Changing a nanobody against a COX assembly mitochondrial protein

A phenylalanine on one of the target's helices lies amid this binding site, with side chains from two nanobody loops resting against it. The target is a COX assembly mitochondrial protein from Phaffomycetaceae, or possibly one domain of it, and the binder is a 118-residue nanobody. All structures and binding outcomes here are computational predictions, and none has been measured.

Target sequence: MDKHNEKLPVWMLTPGEEKEARKRWKDYAYHQCDDAVKKFAECSKAAGLKVLFQCTDARDAMNACILKYQGPGELDRQRRILIAEKQSKLAEQK

Starting nanobody: QVQLQESGGGLVQPGGSLRLSCAASGSTDNILYMGWYRQVPGKERELVATITFVGVTNFADSARGRFTISRGNAKNTVYLQMNNLKPEDTAVYYCWSEGLFSPGKKTWGQGTQVTVSS

Structure prediction before any mutation:
């Protein structure tokens, strides 16, 4: 197997870039849902081990928000953002 | 699906320490909880420690002050540091996880034996 990452077209992500796209995809949804995540975190601190059954309202609200923002279309959008950054970075290497 | 692999169990003397590891693989993007249960034969599994995806940790009273739970840098590995071990800590320790999109459905590792005896 050759060094496949060196010759890939700019619109194709390497395995490492794909991992970065998936990280951004997760981070995007959690940032969009920051208030719901914070409410879950606050409930978790107060509930102790009871978090597994006491924080279900906060969990379900967070789940609904995350589902709204963490779809496969959003992953594709994050891939396109990364491709655009790659193109811009290559243009700056003069 | 998530797969969990425990390691780090063994035999130690009272007062000793062990560090258990749990590596998660597969579809790990949306893990809500990870943590540890333990089970003595003939009894139900007992929750020992939890860590949420935001890093909030919680412990059973029997573990508080002696055990810590933490994540590795990639957040797919969870560690249970057990200090000042007592004979009553002898059990099979199971790593578990629960996904955000499958509430109430626990995924279990195979278990690792911890034995605290002279």
């Amino acid at each position: 197997m050759d060094k496949h990452n060196e010759k890939l077209p700019v619109w194709m992500l390497t395995p490492g870039e794909e991992k970065e796209a998936r990280k951004r995809w997760k981070d995007y949804a959690y940032h969009q849902c920051d208030d719901a995540v914070k409410k879950f975190a606050e409930c978790s601190k107060a509930a102790g081990l009871k978090v597994l059954f006491q924080c279900t309202d906060a969990r379900d609200a967070m789940n609904a928000c995350i589902l709204k923002y963490q779809g496969p279309g959003e992953l594709d959008r994050q891939r396109r953002i990364l491709i655009a950054e790659k193109q811009s970075k290559l243009a700056e290497q003069k | 699906q998530v797969q969990l692999q425990e390691s780090g169990g063994g035999l130690v003397q009272p007062g000793g320490s062990l560090r258990l590891s749990c590596a998660a693989s597969g579809s790990t993007d949306n893990i809500l909880y990870m943590g540890w249960y333990r089970q003595v034969p003939g009894k139900e599994r007992e929750l020992v420690a939890t860590i949420t995806f935001v890093g909030v940790t919680n412990f059973a009273d029997s573990a508080r002050g002696r055990f810590t739970i933490s994540r590795g840098n990639a957040k797919n590995t969870v560690y249970l540091q057990m200090n000042n071990l007592k004979p009553e800590d002898t059990a099979v320790y199971y790593c578990w996880s629960e996904g955000l999109f499958s509430p109430g459905k626990k995924t279990w590792g195979q278990g690792t034996q911890v034995t605290v005896s002279s």

Numbering runs sequentially along each chain, without an antibody scheme. The phenylalanine is target F40, met by binder L32 and Y33 in CDR1 and by T52 and F53 in CDR2. CDR3 lies along the target helix bearing R59, N63, I66 and L67. Each trial makes its changes on the running best, initially the starting nanobody, and is compared with it.

Trial 1. Changing V to I at position 56 and N to H at position 58, both in CDR2, gives a design that scores below the running best. Binder I56 keeps valine's contacts with target S44 and K45 and adds A41. Binder H58, like asparagine, hydrogen-bonds to the backbone of target S44 and G48, and it makes a further bond to S44. These added contacts do not explain the decline.

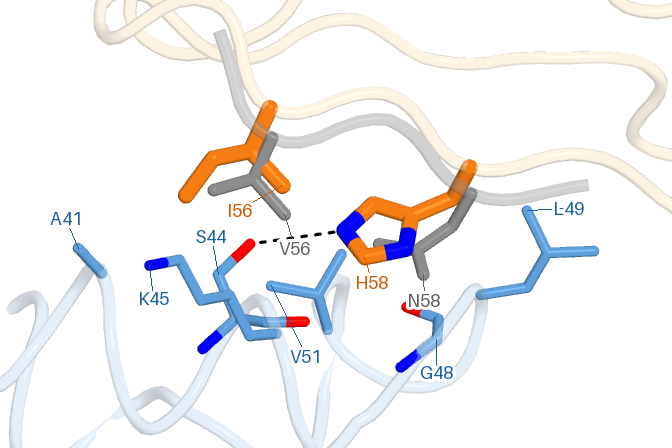
V to I at position 56 and N to H at position 58 near target S44, K45 and G48, with old side chains gray, new ones orange and target residues blue. Throughout, dashed lines are the polar contacts of just the one model drawn; the description keeps to bonds found in a majority of the models.

Trial 2. With D to S at position 29 and Y to H at position 33, CDR1 yields a variant that scores far below the running best. Binder D29 forms a salt bridge with target R22, which neutral serine cannot reproduce. Binder Y33 lies against target F40, V51 and L52, a nonpolar patch that may suit the smaller, more polar histidine less well. The variant has no reliable predicted placement, so these explanations are inferred from the old contacts.

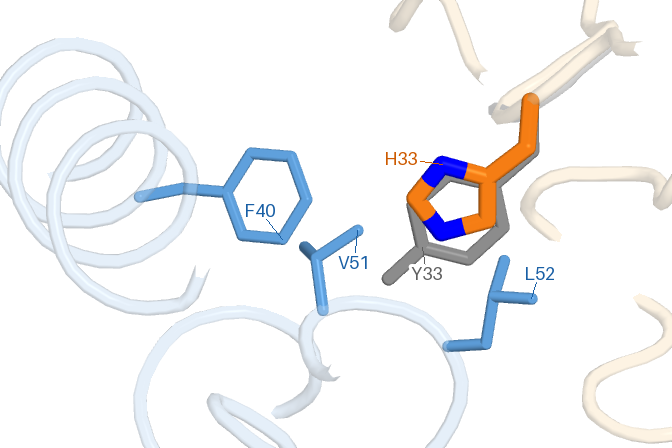
Y to H at position 33 beside target F40, V51 and L52.

Trial 3. L to D at position 32 and L to F at position 100, in CDR3, together score far below the running best. Binder L32 rests on target F40 and R59, and L100 on target N63 and I66. The new arrangement is uncertain. Although an arginine is nearby, putting aspartate's charge against F40 is probably costly, and phenylalanine may not fit leucine's space.

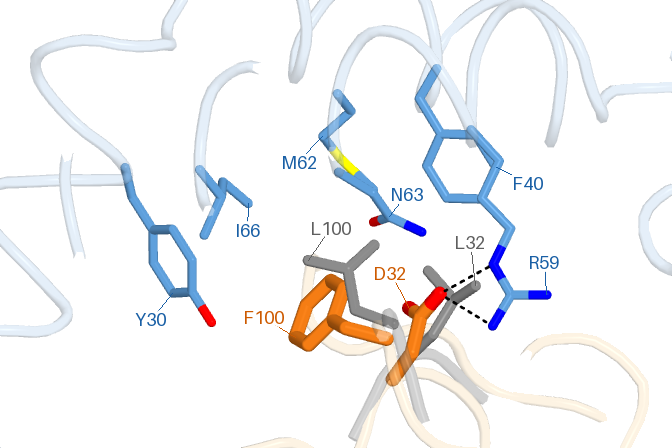
L to D at position 32 and L to F at position 100 among target F40, R59, N63 and I66.

Trial 4. The changes are F to W at position 53 and F to Y at position 101, and the result scores below the running best. Binder F53 sits among target Y30, V37, F40 and M62, while F101 touches target N63 and L67. Both replacements remain aromatic but add bulk and a polar group. With no dependable model of the complex, it is unclear which matters.

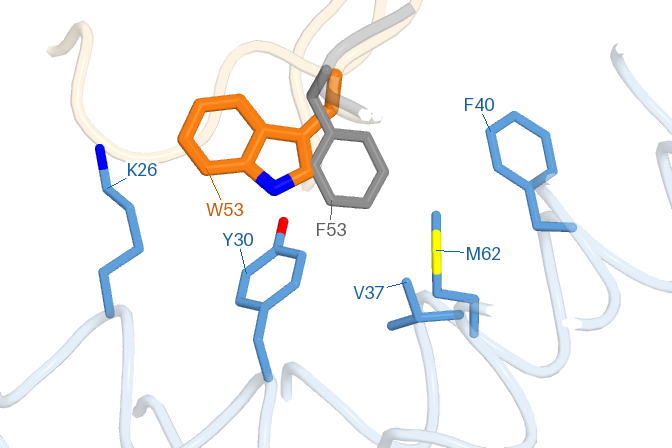
F to W at position 53 beside target Y30, V37, F40 and M62.

Trial 5. A design carrying D to W at position 29 and F to S at position 101 scores well below the running best. Tryptophan cannot supply the charge that pairs with target R22, and serine is probably too short to reach target L67. Either loss could count, though the prediction does not settle where this variant sits.

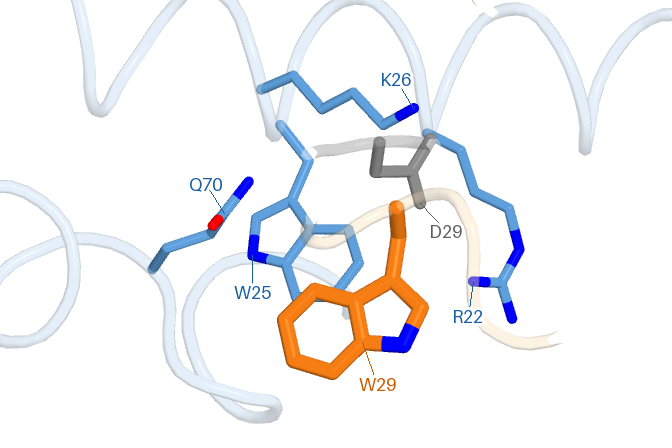
D to W at position 29 near target R22, W25 and K26.

Trial 6. Next come D to Y at position 29 and P to W at position 103, which score below the running best. Again the partner for target R22 is gone. In CDR3, binder P103 leans on target R59, and tryptophan trades its compact, backbone-restraining ring for a bulky side chain. The new contacts cannot be read with confidence.

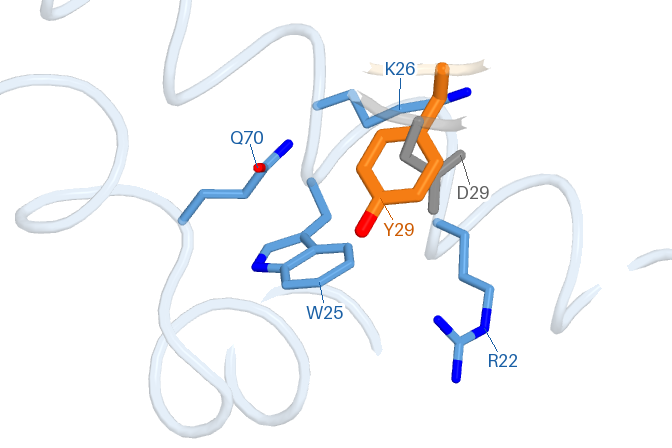
D to Y at position 29 near target R22, W25 and K26.

Trial 7. V to I at position 56, now paired with L to P at position 100, scores far below the running best. Binder L100 both touches target I66 and hydrogen-bonds through its backbone to target N63. Proline has less reach and no backbone NH, and could reshape the loop. This remains conjecture, since the placement is unresolved and I56 also appeared in the lower-scoring trial 1.

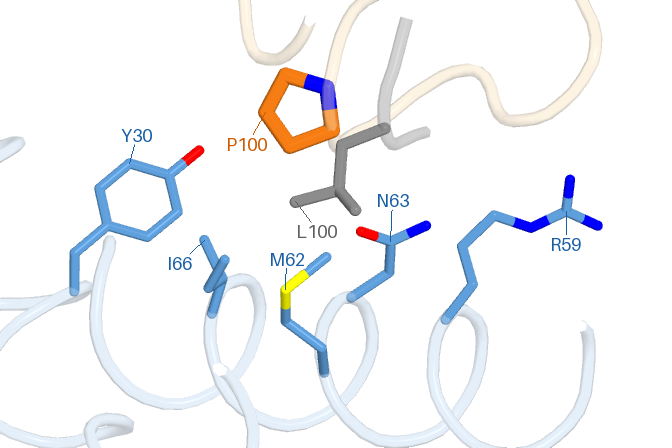
L to P at position 100 beside target M62, N63 and I66.

Trial 8. After Y to R at position 33 and V to T at position 54, the nanobody scores far below the running best. Arginine brings a charge to the position facing target F40, V51 and L52. Threonine puts a hydroxyl where binder V54 meets target A41. No trustworthy complex emerges, but both changes plausibly bring too much polarity to nonpolar surfaces.

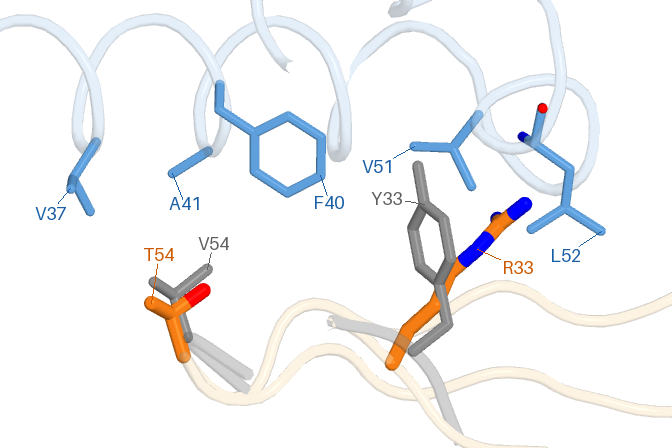
Y to R at position 33 and V to T at position 54, laid onto the earlier design's pose near target F40, A41, V51 and L52.

Trial 9. Two histidines, from Y to H at position 33 and L to H at position 100, score below the running best. The replaced residues cover target V51 and L52, and target I66, respectively. A polar imidazole may be a poor partner for these aliphatic side chains, although the model leaves its location in doubt.

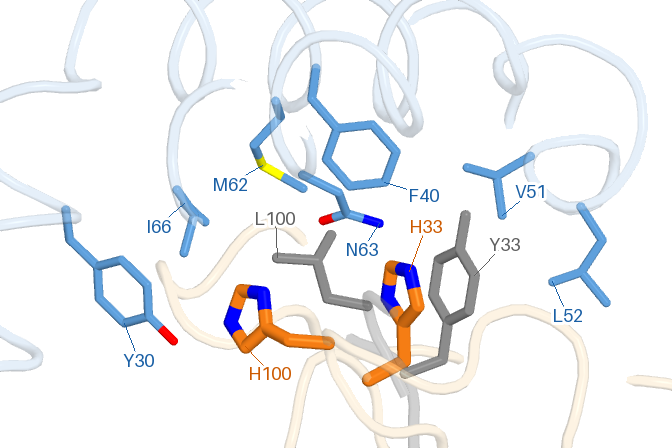
Y to H at position 33 and L to H at position 100 with target F40, V51, L52, N63 and I66.

Trial 10. F to Y at position 53 and N to L at position 58 score above the running best. Binder Y53 keeps target Y30 but leaves V37, F40 and M62 for K26. Neighboring binder V54 shifts from target A41 to Y30 and V37, and binder D29 gains target W25. Binder L58 exchanges asparagine's hydrogen bonds for packing against target S44, G48 and V51. Hydrogen bonds from binder N30 to target Y30 and from binder Y33 to the target V51 backbone also disappear. Better nonpolar packing may outweigh these losses, and both changes are carried forward.

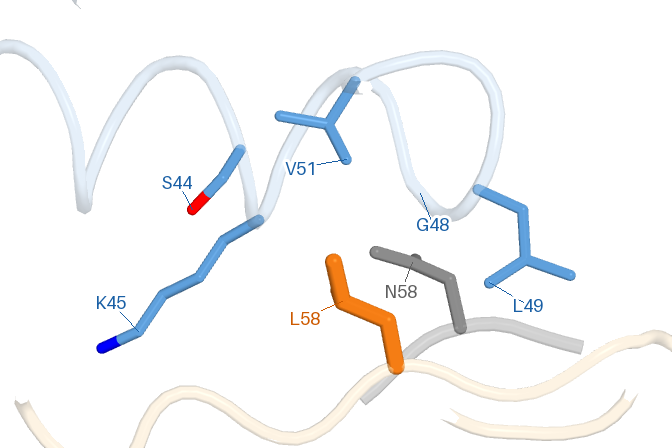
N to L at position 58 beside target S44, G48, L49 and V51.

Trial 11. On this new background, N to D at position 30 with L to I at position 100 scores far below the running best. Binder N30 hydrogen-bonds to target Q70, and aspartate removes its side-chain donor while adding a charge next to binder D29. Isoleucine branches nearer the backbone than leucine and may sit differently against target N63 and I66. The predicted complex is too uncertain to check either idea.

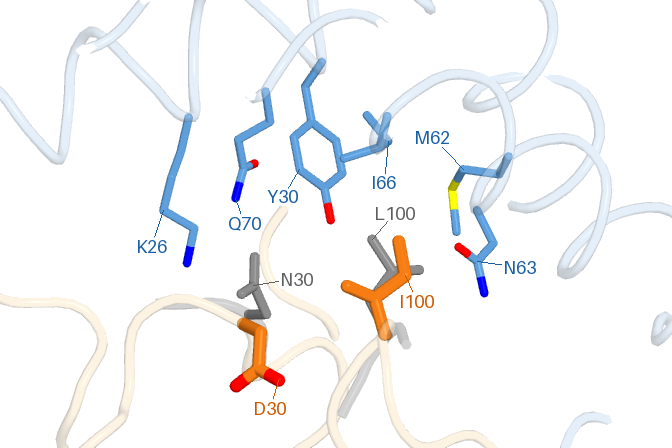
N to D at position 30 and L to I at position 100, laid onto the earlier design's pose near target N63, I66 and Q70.

Trial 12. Combining Y to R at position 33 with L to F at position 100 leaves a design that scores far below the running best. As before, a charge would face target V51 and L52, and a rigid ring would replace the leucine against target I66. Both changes have fared poorly with other partners, but neither is isolated, and no clear placement is found.

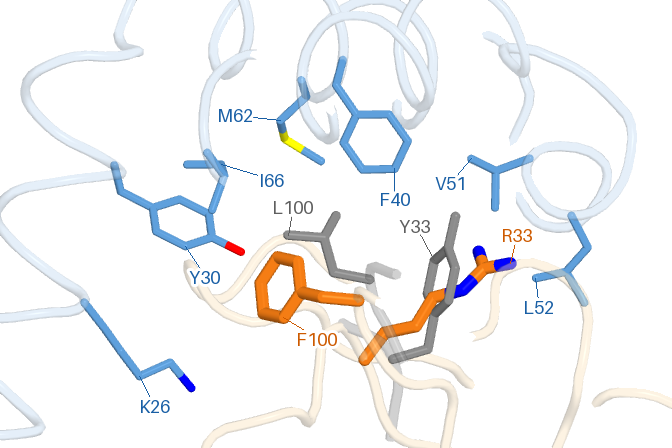
Y to R at position 33 and L to F at position 100, laid onto the earlier design's pose near target F40, V51, L52 and I66.

Trial 13. Y to W at position 33 and Y to H at position 53 score well below the running best. Tryptophan may be too large for the patch formed by target F40, V51 and L52, while histidine offers less surface to target K26 and Y30. The geometry is unreliable, but aromatic character alone appears insufficient for this pair of positions.

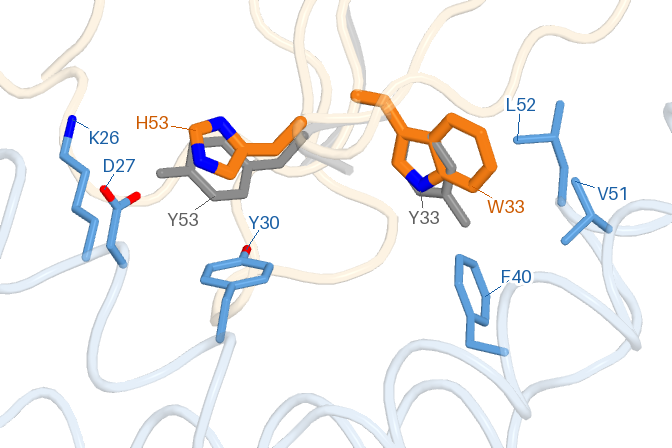
Y to W at position 33 and Y to H at position 53 with target K26, Y30, F40, V51 and L52.

Trial 14. With Y to F at position 33 and T to I at position 52, the design scores above the running best. Binder F33 keeps target V51 and L52 but lets go of F40, which binder I52 now presses against where threonine only grazed it. Both changes remove a hydroxyl near nonpolar surface, a plausible benefit. Binder D29 loses its backbone bond to target K26, while target R59 gains a salt bridge with binder E98 and a hydrogen bond with the G99 backbone. Both changes are kept.

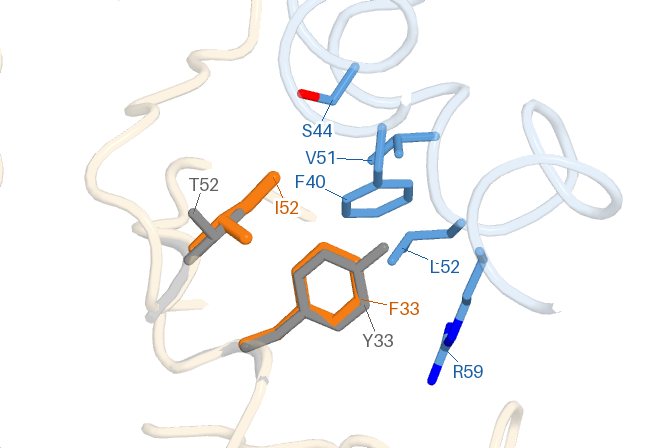
Y to F at position 33 and T to I at position 52 beside target F40, V51 and L52.

Trial 15. F to Y at position 33 and Y to F at position 53 restore two starting residues, and the variant scores below the running best. Binder Y33 regains target F40, and F53 reaches target V37 and M62. However, binder L32 loses target M62, binder V54 loses target Y30, and the salt bridge from binder E98 to target R59 breaks. The rings' gains seem to come at a cost elsewhere. Since I52 and L58 remain, the comparison favors F33 and Y53 as a pair.

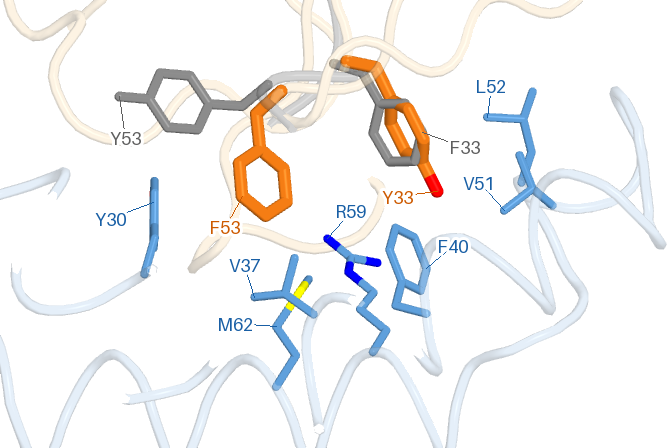
F to Y at position 33 and Y to F at position 53 among target Y30, V37, F40, V51 and M62.

Trial 16. The pairing of V to K at position 54 and L to I at position 100 scores far below the running best. Binder V54 lies against target Y30 and V37, where lysine's charge would probably be hard to accommodate. Isoleucine again alters the shape presented to target I66. The prediction offers no firm structure to separate these effects.

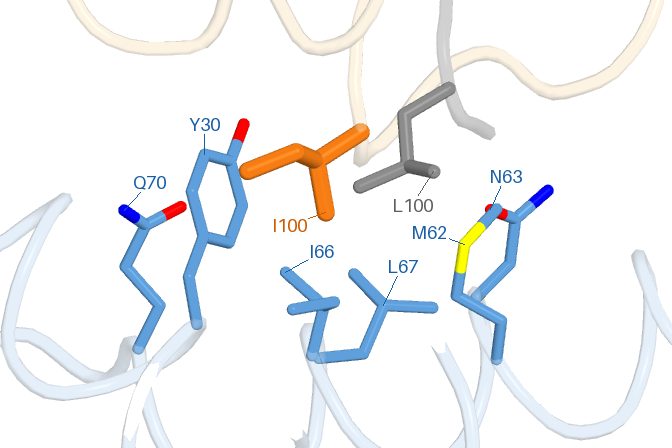
L to I at position 100 beside target N63, I66 and L67.

Trial 17. D to P at position 29 and L to G at position 32 produce a nanobody that scores far below the running best. Proline removes the charge facing target R22, and glycine removes the side chain covering target F40, R59 and M62. Both could also alter the CDR1 backbone, though the resulting complex is poorly defined.

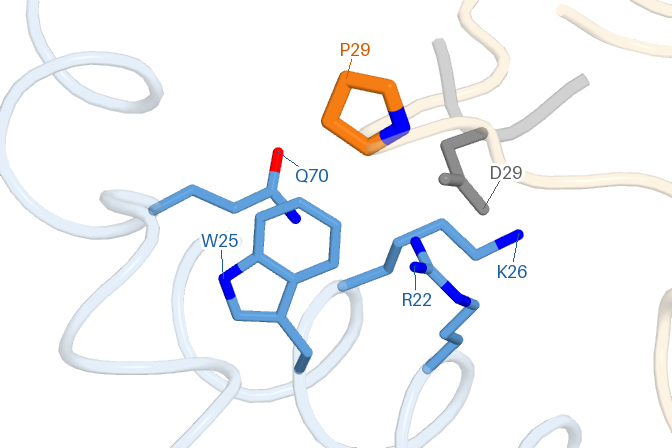
D to P at position 29 near target R22, W25 and K26.

Trial 18. When L to Q at position 32 accompanies Y to M at position 53, the design scores well below the running best. Binder Q32 hydrogen-bonds to target R59 and N63 but abandons F40 and M62. Binder M53 finds no lasting contact where tyrosine rested on target Y30. Among other shifts, the bond from binder G99 to target R59 is lost. The new hydrogen bonds apparently fail to repay the lost packing.

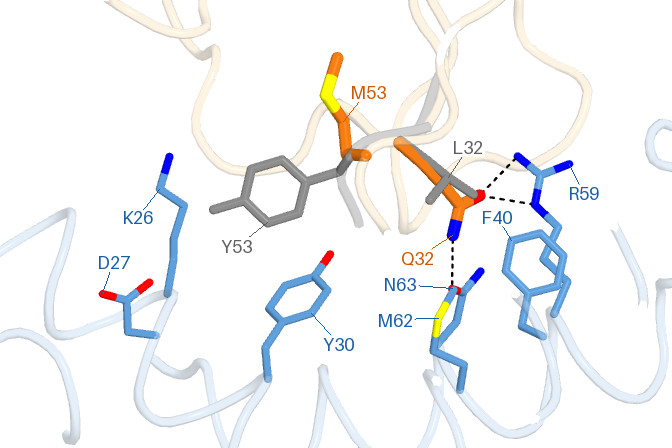
L to Q at position 32 and Y to M at position 53 among target Y30, F40, R59, M62 and N63.

Trial 19. V to F at position 54 and F to K at position 101 score above the running best. Binder F54 keeps target Y30 and V37 and extends to F40, A41 and M62, covering much of the surface that F53 occupied at the start. Binder K101 gives up target N63 but still touches L67, presumably through its hydrocarbon stem. The backbones of binder D29 and I31 now bond to target K26, and binder Y53 bonds to target D27. Hydrogen bonds from binder N30 to target Q70 and from binder L100 to target N63 are lost. The ring's wider coverage is a likely contributor, though it is not tested alone, and both changes are retained.

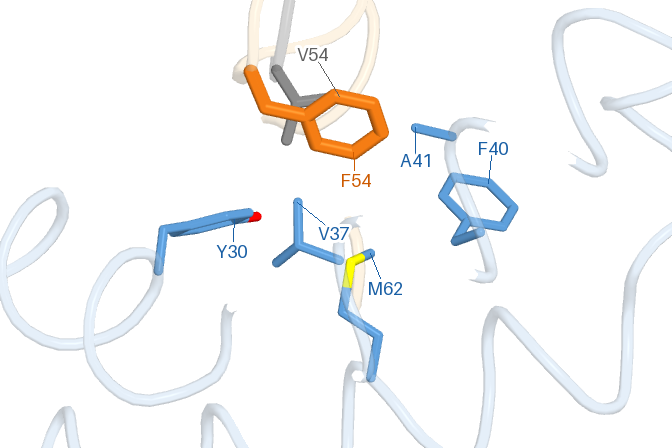
V to F at position 54 among target Y30, V37, F40, A41 and M62.

The design from trial 19 is the overall best. It scores far above the starting nanobody, has a confidently predicted interface, and differs by F33, I52, Y53, F54, L58 and K101.

Final nanobody: QVQLQESGGGLVQPGGSLRLSCAASGSTDNILFMGWYRQVPGKERELVATIIYFGVTLFADSARGRFTISRGNAKNTVYLQMNNLKPEDTAVYYCWSEGLKSPGKKTWGQGTQVTVSS

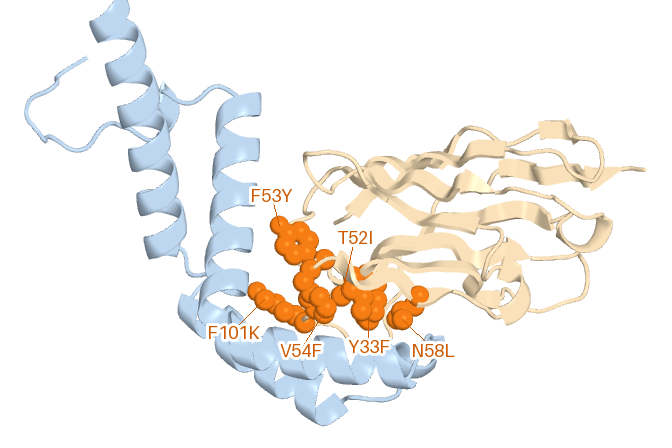
The whole final complex, with the target pale blue, the binder pale orange and side chains that differ from the start as orange spheres.

For this target, the predictions favor nonpolar coverage around F40, with polar partners at the edges. Binder L32, I52 and F54 meet target F40, with F54 spanning the surface from target Y30 to M62. Binder F33, framework L47 and CDR3 W96 cover target L52, and binder L58 rests on target S44 and G48. Tyrosine suits binder position 53, where it lies on target K26 and Y30 and bonds to D27.

At the edges, the favored design offers acidic binder D29 and E98 to target R22 and R59, and framework K75 to target D27. Leucine remains the preferred residue at binder position 100, against target N63 and I66, while position 101 can accept a long, charged side chain that still reaches target L67.

Because every change came in a pair, preferences at single positions remain inferences. With that limit, the predictions favor keeping the acid at binder position 29, preserving the leucines at 32 and 100, and avoiding charged or strongly polar side chains at 32, 33 and 54. They also argue against tryptophan at 33 or 53, and against giving up nonpolar packing merely to add hydrogen bonds.